# Reading a Binder Interface, Mutation by Mutation: A RelA/SpoT Domain Protein

The target is a RelA/SpoT domain protein from *Alloscardovia*, a relative of the enzymes that handle the bacterial alarm signal (p)ppGpp. The binder is a 71-residue minibinder. Everything here, from the structures to the verdicts on binding, comes out of computation, and no experiment stands behind it.

Target sequence: MTETASAAPSAAPESIYGPYRRAMERVRDSVIEALEQANARTKESTGYSLYEHVNTRIKSDESMREKCERKGLEANAYNALTRVRDAIGVRVVTRFIDDIELVVRELEQIEGVEVIEKKDYVFNAKLNGYRSYHVIASVRDPLNPASAYFVEVQIRTIAMDSWAALEHELKYKKGIKNQERIVAELKRCADELASCDMSMQTIRHLMDEAESE

Starting design: QDFADLFFGGDDRRYREEDQQLAEIAAALLAALPSGNFVAFYAIMIANAEFFSRYLNRYWDEEDDYDDDDR

The starting design leans on the target with two helices. The shorter one places Leu22, Leu29 and Leu33 against the target's helices, near Leu166, Glu169 and Cys189. The long one does most of the work. Its first half, from Phe38 to Leu56, is largely greasy and packs around the target's Ile158, Ser162, Ala165, Leu193 and Cys196. Its second half turns acidic, and with the tail that follows it faces a basic patch that includes the target's Arg57, Lys67, Arg70, Arg91 and Lys119.

Each round mutates the reference, meaning the best design so far. A variant becomes the new reference only if it is predicted to bind better.

## 1. Positions 33, 62 and 68

The mutations are leucine 33 to tyrosine, glutamate 62 to valine and aspartate 68 to glutamate. Leu33 packs against the target's Cys189. Glu62 hydrogen-bonds to His168 and, through its backbone, to Tyr172. Asp68 forms salt bridges with Lys67, Arg70 and Lys71.

Per the model, this trio probably impairs recognition of the target, so the reference stays. Tyr33 gains hydrogen bonds to the target's Glu185 and Arg188, but Val62 holds nothing steadily and Glu68 only grazes Lys126. The lost polar and charged contacts may cost more than the tyrosine returns.

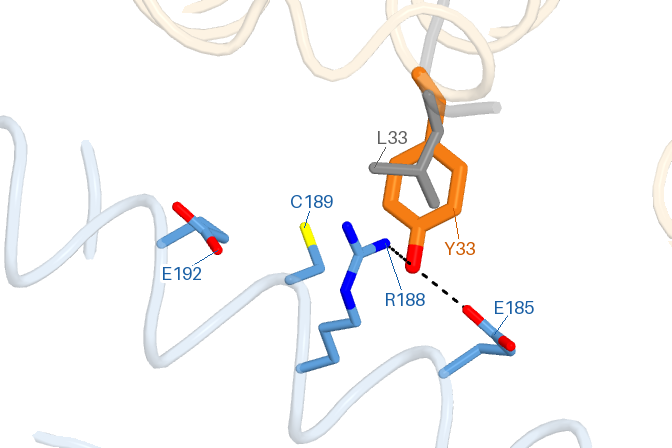
Leucine 33 to tyrosine, with the old side chain in gray, the new one in orange and the target's Glu185, Arg188, Cys189 and Glu192 in blue. Here and below, any dashes link polar atoms that lie close in one sampled model; some don't hold up in repeat predictions, and the text doesn't count them.

## 2. Positions 38, 52 and 71

Here phenylalanine 38 becomes leucine, phenylalanine 52 becomes tyrosine and arginine 71 becomes phenylalanine. Phe38 packs on the target's Cys196, Phe52 sits against Ser162 and Ala165, and the backbone of Arg71 hydrogen-bonds to Lys126.

If these mutations were made, binding to the target would probably be compromised, and the reference stands. Leu38 and Tyr52 keep their predecessors' partners, while Phe71 loses its own. Nearby, Met45 lets go of the target's Trp163 and Ile46 of Ile158. The contacts don't show which change matters most.

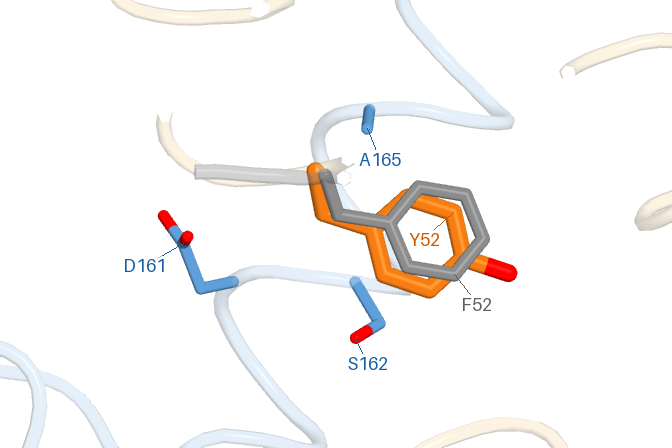
Phenylalanine 52 to tyrosine, beside the target's Asp161, Ser162 and Ala165.

## 3. Positions 19, 52, 53 and 59

This round combines aspartate 19 to glutamate, phenylalanine 52 to alanine, serine 53 to lysine and tyrosine 59 to serine. Asp19 lies only loosely near the target's Glu169. Phe52 packs on Ser162 and Ala165, Ser53 hydrogen-bonds to Asn55, and Tyr59 packs on His168.

The interaction made by this variant is predicted to lose a great deal of strength against the reference, which is kept. The model can't settle on a placement for the binder, so there are no new contacts to read. Losing two aromatic rings, at 52 and 59, probably strips away useful packing.

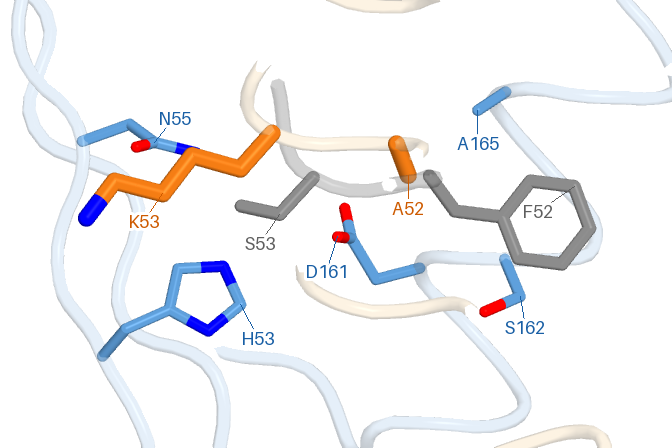
Phenylalanine 52 to alanine and serine 53 to lysine, near the target's His53, Asn55, Asp161, Ser162 and Ala165.

## 4. Positions 38, 52, 61 and 67

The mutations are phenylalanine 38 to tryptophan, phenylalanine 52 to histidine, aspartate 61 to asparagine and aspartate 67 to tryptophan. The two phenylalanines pack as before. Asp61 forms a salt bridge with the target's Arg57 and hydrogen bonds with Ser60. Asp67 pairs with Lys119 and hydrogen-bonds to Tyr121 and His134, though it also sits near the like-charged Glu152.

Our model estimated that this set strongly diminished binding, and the reference is unchanged. Again no reliable placement emerges. Two negative charges facing basic residues are gone, which is a likely part of the cost.

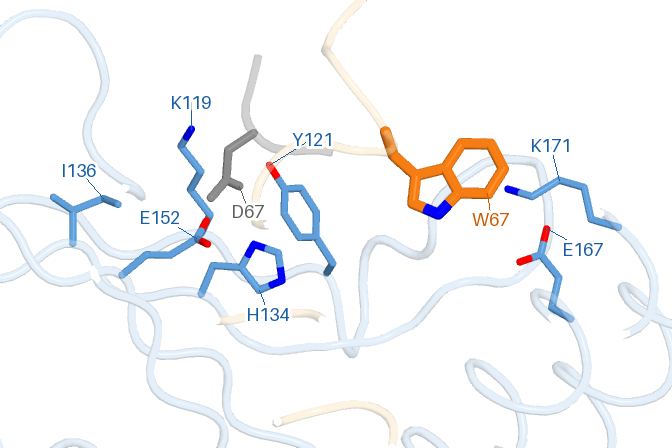
Aspartate 67 to tryptophan, laid onto the earlier design's pose, near the target's Lys119, Tyr121, His134 and Glu152.

## 5. Positions 33, 42, 56 and 68

Leucine 33 changes to aspartate, tyrosine 42 to tryptophan, leucine 56 to tyrosine and aspartate 68 to glutamate. Tyr42 packs on the target's Leu193, Cys196 and Met200 and hydrogen-bonds to Asp197. Leu56 packs on Arg91, Ala164 and Ala165. Leu33 and Asp68 still make their contacts from round 1.

In terms of binding the target, these mutations presumably make the binder inferior to the reference, which carries on. Asp33 finds no steady partner, and Trp42 keeps the packing but not the hydrogen bond. Tyr56 shifts toward the target's Ala165 and Glu169, while Glu68 retains salt bridges with Lys67 and Arg70. A charge at position 33, where leucine had packed, is one plausible cost.

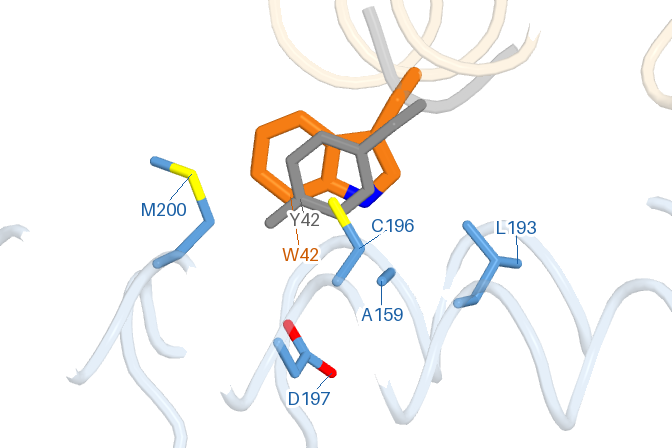
Tyrosine 42 to tryptophan, among the target's Ala159, Leu193, Cys196, Asp197 and Met200.

## 6. Positions 53, 56 and 66

This time serine 53 becomes glutamate, leucine 56 becomes tryptophan and tyrosine 66 becomes glycine. Ser53 hydrogen-bonds to the target's Asn55, and Leu56 packs on Arg91, Ala164 and Ala165. Tyr66 packs on Lys126, Asn128 and Tyr130, with a hydrogen bond to Asn128.

Per the model, the combination probably impairs recognition of the target severely, so the reference holds. The variant has no dependable pose to inspect. Glycine leaves position 66 with no side chain to pack, which may be part of the loss.

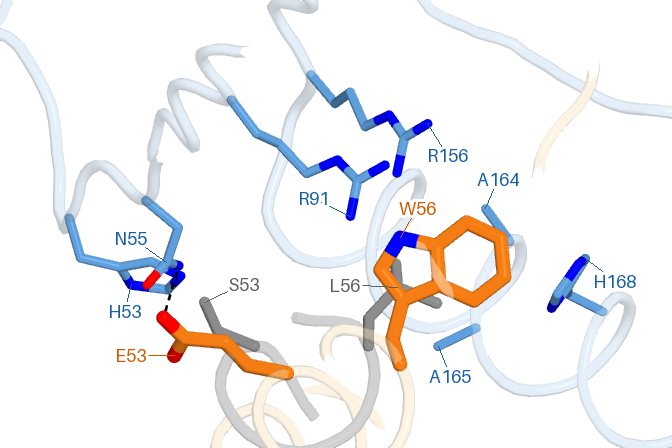
Serine 53 to glutamate and leucine 56 to tryptophan, near the target's His53, Asn55, Arg91, Ala164 and Ala165.

## 7. Positions 22 and 49

Two mutations are made: leucine 22 to methionine and alanine 49 to serine. Leu22 packs on the target's Glu169, and Ala49 on Ile158.

If both were made, binding to the target would probably be improved, and this variant becomes the new reference. Met22 now touches Ala165 as well as Glu169. Ser49 keeps Ile158 and adds a hydrogen bond to His53. A small side chain with a hydroxyl seems to suit this spot, though the two mutations can't be told apart.

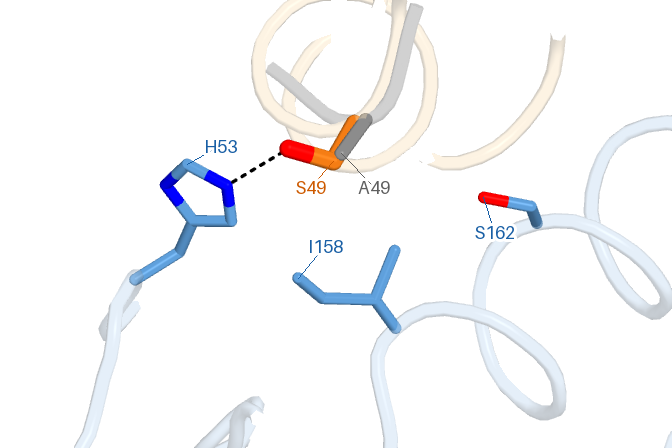
Alanine 49 to serine, beside the target's His53, Ile158 and Ser162.

## 8. Positions 38, 41, 57 and 62

The mutations are phenylalanine 38 to isoleucine, phenylalanine 41 to tryptophan, asparagine 57 to lysine and glutamate 62 to isoleucine. In the new reference, Phe38 packs on the target's Glu192, Phe41 on Cys189 and Leu193, and Asn57 on Asn55. Glu62 is only loosely near His168.

The interaction made by this variant is predicted to lose strength against the reference, which remains. Ile38 and Trp41 actually touch more of the target, and Lys57 gains a hydrogen bond to the backbone of Thr56. Ile62 has no steady contact, however, and the binder's Glu63 loses its salt bridge with Arg91. That lost charge pair may outweigh the added packing.

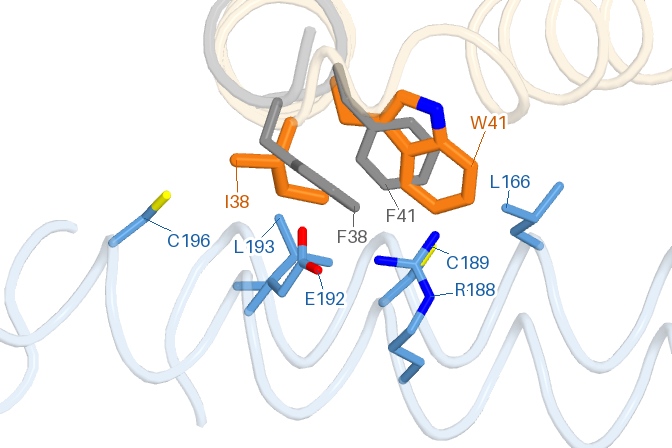
Phenylalanine 38 to isoleucine and phenylalanine 41 to tryptophan, near the target's Leu166, Cys189, Glu192, Leu193 and Cys196.

## 9. Positions 30, 50 and 67

Leucine 30 changes to tryptophan, glutamate 50 to arginine and aspartate 67 to tyrosine. Leu30 packs on the target's Leu170. Glu50 packs on His53 and bonds to it through its backbone. Asp67 still pairs with Lys119.

Our model estimated that these mutations did not appreciably change binding, and the reference is retained. Trp30 spreads onto Ile182 and Glu185, and Arg50 still packs on His53. Tyr67 turns to the target's Lys126 and Tyr130 and hydrogen-bonds to Asn128 and Glu167. Meanwhile the binder's Asp64 loses its salt bridge with Lys171, so gains and losses may roughly cancel.

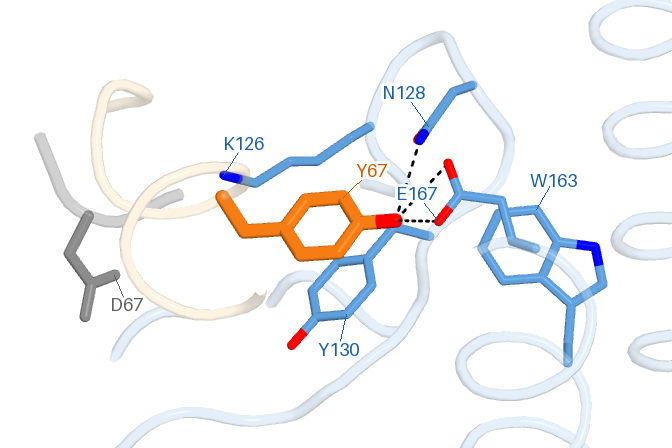
Aspartate 67 to tyrosine, with the old binder laid onto the new pose, near the target's Lys126, Asn128, Tyr130 and Glu167.

## 10. Positions 38, 45 and 61

The mutations are phenylalanine 38 to leucine, methionine 45 to glutamine and aspartate 61 to glutamate. Phe38 packs on the target's Glu192, and Met45 on Ser162 and Leu193. Asp61 holds Arg57 in a salt bridge and hydrogen-bonds to Ser60.

In terms of binding the target, the trio presumably makes the binder far inferior to the reference, which stays. Leu38 makes only passing contact. Gln45 hydrogen-bonds to Ser162 but loses Leu193. Glu61 keeps the Arg57 salt bridge and swaps some of its serine contacts. Putting a polar side chain where methionine met a leucine is a plausible part of the drop.

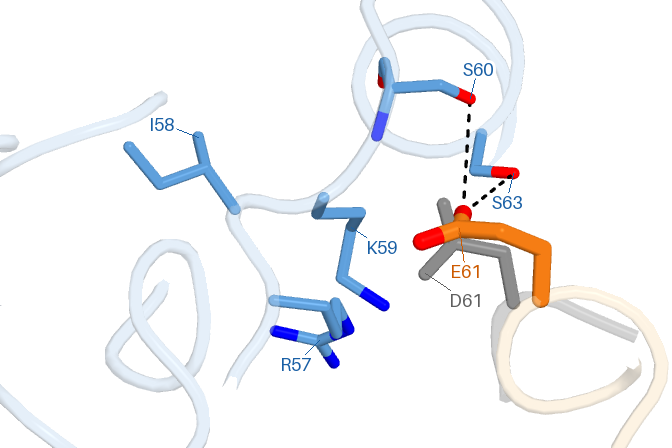
Aspartate 61 to glutamate, near the target's Arg57, Lys59, Ser60 and Ser63.

## 11. Positions 38, 52 and 71

Phenylalanine 38 becomes methionine, phenylalanine 52 becomes leucine and arginine 71 becomes proline. Phe38 packs on the target's Glu192 and Phe52 on Ser162 and Ala165, while Arg71 no longer has a steady contact.

Per the model, this set probably enhances recognition of the target, and it becomes the new reference. Met38 reaches Leu193 as well as Glu192, Leu52 keeps both of its partners, and Pro71 touches nothing steadily. Methionine's flexible, greasy chain may fit better at 38, but the credit can't be divided.

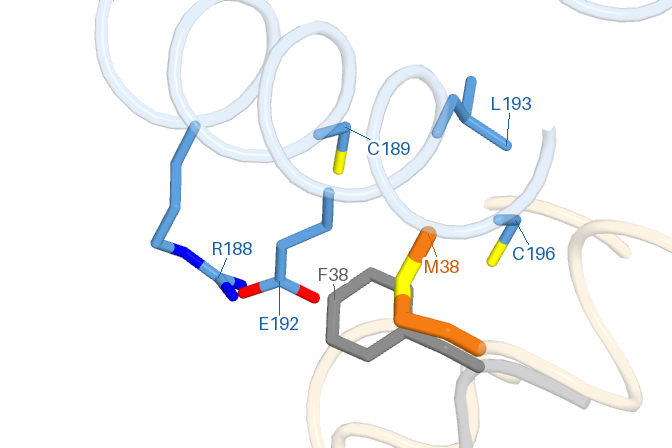
Phenylalanine 38 to methionine, near the target's Cys189, Glu192, Leu193 and Cys196.

## 12. Positions 22, 23, 60 and 62

This round has methionine 22 to glutamine, alanine 23 to serine, tryptophan 60 to glutamine and glutamate 62 to tyrosine. Met22 packs on the target's Glu169, with Ala23 loosely nearby. Trp60 spreads over several residues, among them Arg57, Val90 and Arg91. The backbone of Glu62 hydrogen-bonds to Tyr172.

If these mutations were made, binding to the target would probably be badly compromised, so the reference stays. The model offers no trustworthy pose. Swapping a greasy methionine for a polar glutamine at 22 is one likely cost.

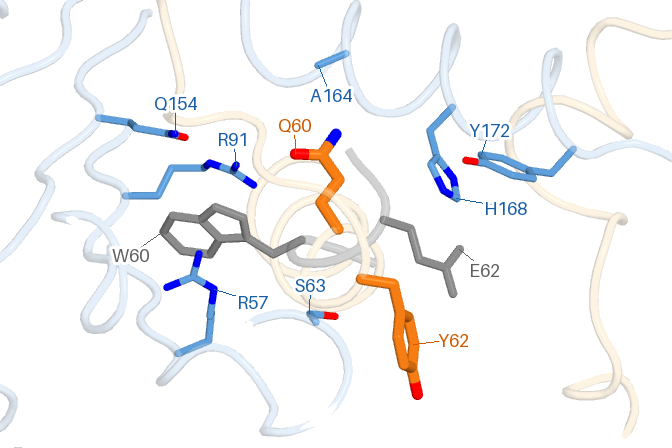
Tryptophan 60 to glutamine and glutamate 62 to tyrosine, laid onto the earlier design's pose, near the target's Arg57, Arg91, Gln154, His168 and Tyr172.

## 13. Positions 33, 34, 60 and 67

The mutations are leucine 33 to tyrosine, proline 34 to glutamate, tryptophan 60 to alanine and aspartate 67 to tyrosine. Leu33 packs on the target's Cys189, Pro34 has no steady contact, Trp60 covers its broad patch, and Asp67 pairs with Lys119 close to Glu152.

The interaction made by this variant is predicted to gain strength over the reference, and the variant takes its place. Tyr33 keeps Cys189 and adds a hydrogen bond to Glu185. Glu34 touches nothing, and Ala60 keeps only Arg57. Tyr67 packs on the target's Lys126, Asn128 and Tyr130 and hydrogen-bonds to Asn128. Its pairing of a ring with a hydroxyl probably suits that loop, though four mutations share the result.

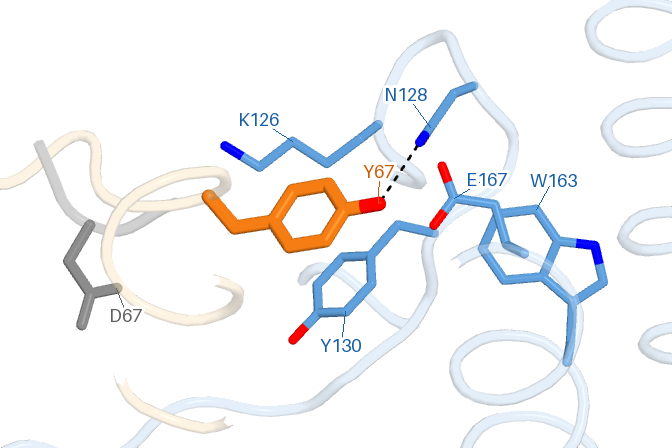
Aspartate 67 to tyrosine, with the old binder laid onto the new pose, near the target's Lys126, Asn128 and Tyr130.

## 14. Positions 23, 30, 49 and 57

Alanine 23 changes to methionine, leucine 30 to lysine, serine 49 to aspartate and asparagine 57 to aspartate. Leu30 packs on the target's Leu170. Ser49 packs on Ile158 and hydrogen-bonds to His53. Asn57 packs on Asn55 and bonds to the backbone of Thr56. Ala23 does little.

Our model estimated that this group strongly diminished binding, and the reference is kept. Met23 and Lys30 find no steady partner, and Asp57 only skims the surface. Asp49 keeps its contacts but now lies near the target's like-charged Asp161, a plausible source of repulsion.

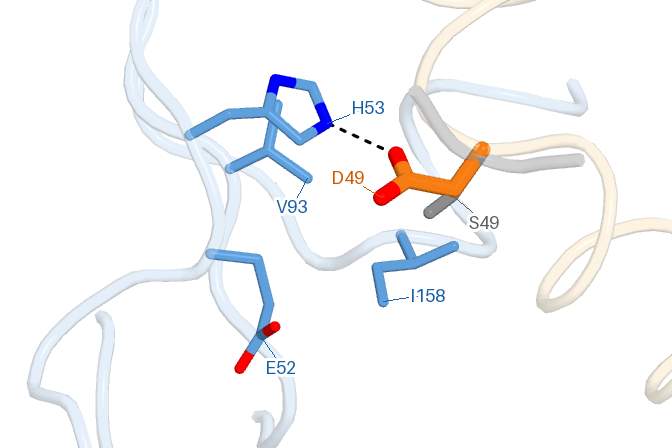
Serine 49 to aspartate, near the target's Glu52, His53, Val93 and Ile158.

## 15. Positions 49 and 67

Both mutations restore the starting residues: serine 49 to alanine and tyrosine 67 to aspartate. Ser49 hydrogen-bonds to the target's His53, and Tyr67 packs on the loop around Asn128 and bonds to it.

In terms of binding the target, the pair presumably makes the binder inferior to the reference, which remains. Ala49 keeps only Ile158. Asp67 regains the salt bridge with Lys119 but gives up the loop, and the whole binder shifts. The two lost hydrogen bonds are a reasonable suspect.

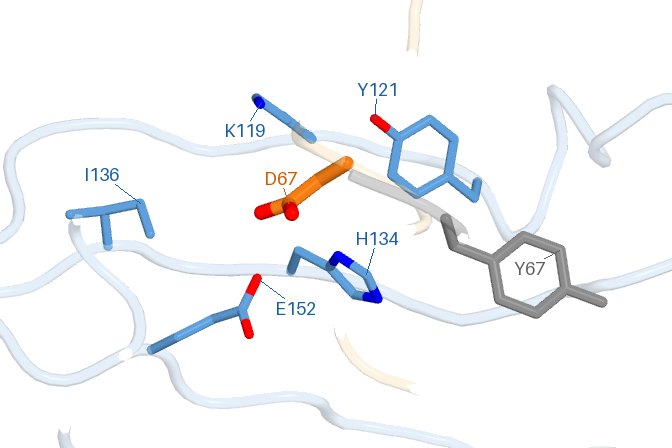
Tyrosine 67 to aspartate, with the old binder laid onto the new pose, near the target's Lys119, Tyr121, His134 and Glu152.

## 16. Positions 50 and 70

Glutamate 50 becomes proline and aspartate 70 becomes leucine. Glu50 packs on the target's His53 and bonds to it through its backbone. Asp70 forms salt bridges with Arg85 and Lys119, though Glu117 is close by.

Per the model, the two mutations probably leave recognition of the target about intact, and the reference stands. Pro50 still packs on His53 without the backbone bond. Leu70 settles on Lys126 and Asn128. The binder's Glu63 gains a salt bridge with Lys171 while Tyr67 loses its bond to Asn128, so the changes may offset each other.

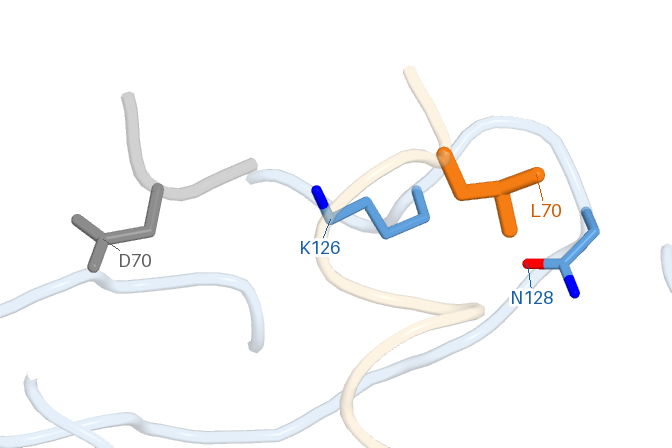
Aspartate 70 to leucine, with the old binder laid onto the new pose, near the target's Lys126 and Asn128.

## 17. Positions 22, 54, 61 and 63

The mutations are methionine 22 to asparagine, arginine 54 to threonine, aspartate 61 to leucine and glutamate 63 to tryptophan. Met22 packs on the target's Ala165 and Glu169, while Arg54 barely meets Asn55. Asp61 pairs with Arg57, and Glu63 with Arg91 and Arg156.

If these mutations were made, binding to the target would probably be severely compromised, so the reference holds. No pose can be relied on. Removing two negative charges that face arginines is a likely contributor.

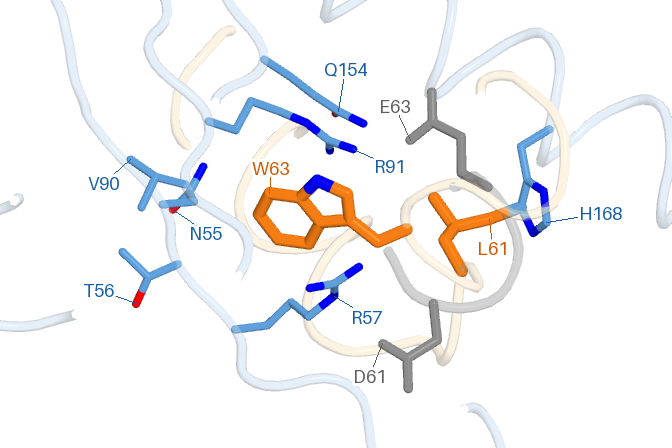
Aspartate 61 to leucine and glutamate 63 to tryptophan, near the target's Arg57, Val90, Arg91 and Gln154.

## 18. Positions 49, 63 and 66

Serine 49 changes to threonine, glutamate 63 to glycine and tyrosine 66 to histidine. Ser49 and Glu63 make the contacts already described, and Tyr66 now only brushes the target's Asn128 and Lys171.

The interaction made by this variant is predicted to lose much of its strength against the reference, which is kept. Thr49 holds on to His53 and Ile158, and His66 gains a hydrogen bond to Asn128. Gly63 contacts nothing, so the lost salt bridges with Arg91 and Arg156 are the likeliest cost.

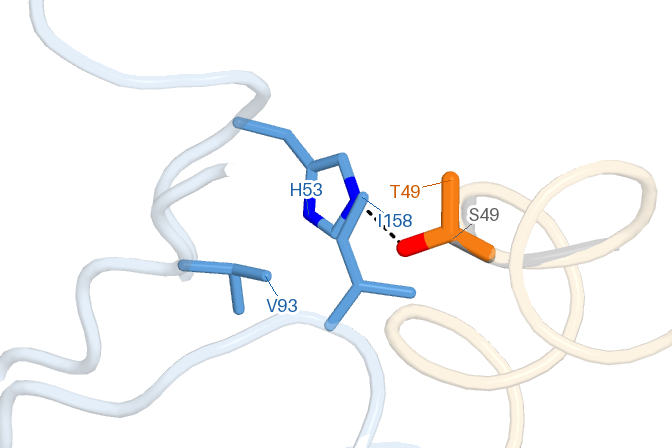
Serine 49 to threonine, beside the target's His53, Val93 and Ile158.

## The best design

The best design is the variant from round 13, predicted to bind far better than the starting one.

Final design: QDFADLFFGGDDRRYREEDQQMAEIAAALLAAYESGNMVAFYAIMIANSEFLSRYLNRYADEEDDYYDDDP

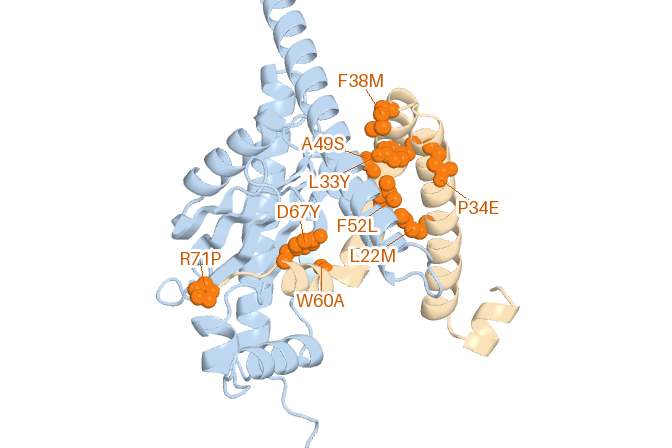
The whole final complex, with the target in pale blue, the binder in pale orange and the side chains that differ from the start as orange spheres.

## What this target wants from a binder

Mutations always came in groups, so these lessons are what the predictions favor, not proof about single residues.

Against the target's helices, they favor greasy side chains. Methionine at 22 looks good, and both polar replacements there came in sets that fell far. Leucine at 30 can apparently give way to tryptophan, but lysine arrived with a large loss. Position 38 favors methionine over the phenylalanine, leucine, isoleucine and tryptophan also seen there. Position 52 favors leucine, with alanine, histidine and tyrosine all in losing sets. Tyrosine at 33 is less certain, having appeared in one losing set and one winning one.

Position 49 favors serine, small and able to hydrogen-bond to the target's His53. Alanine, threonine and aspartate there all came with losses.

Facing the basic patch, the predictions favor acid. Aspartate 61 looks especially particular: asparagine, leucine and even glutamate came with large drops. Glutamate 63 also seems worth keeping for the target's Arg91 and Arg156. Position 70 is more forgiving, since leucine there was about level.

At 67, tyrosine is favored for the loop around the target's Asn128. Alanine at 60 is acceptable in the best design, so broad tryptophan coverage there seems unnecessary.

What to avoid, then, is polar or charged side chains in the greasy stretch, extra negative charge near the target's Asp161, and the loss of acids that face its arginines.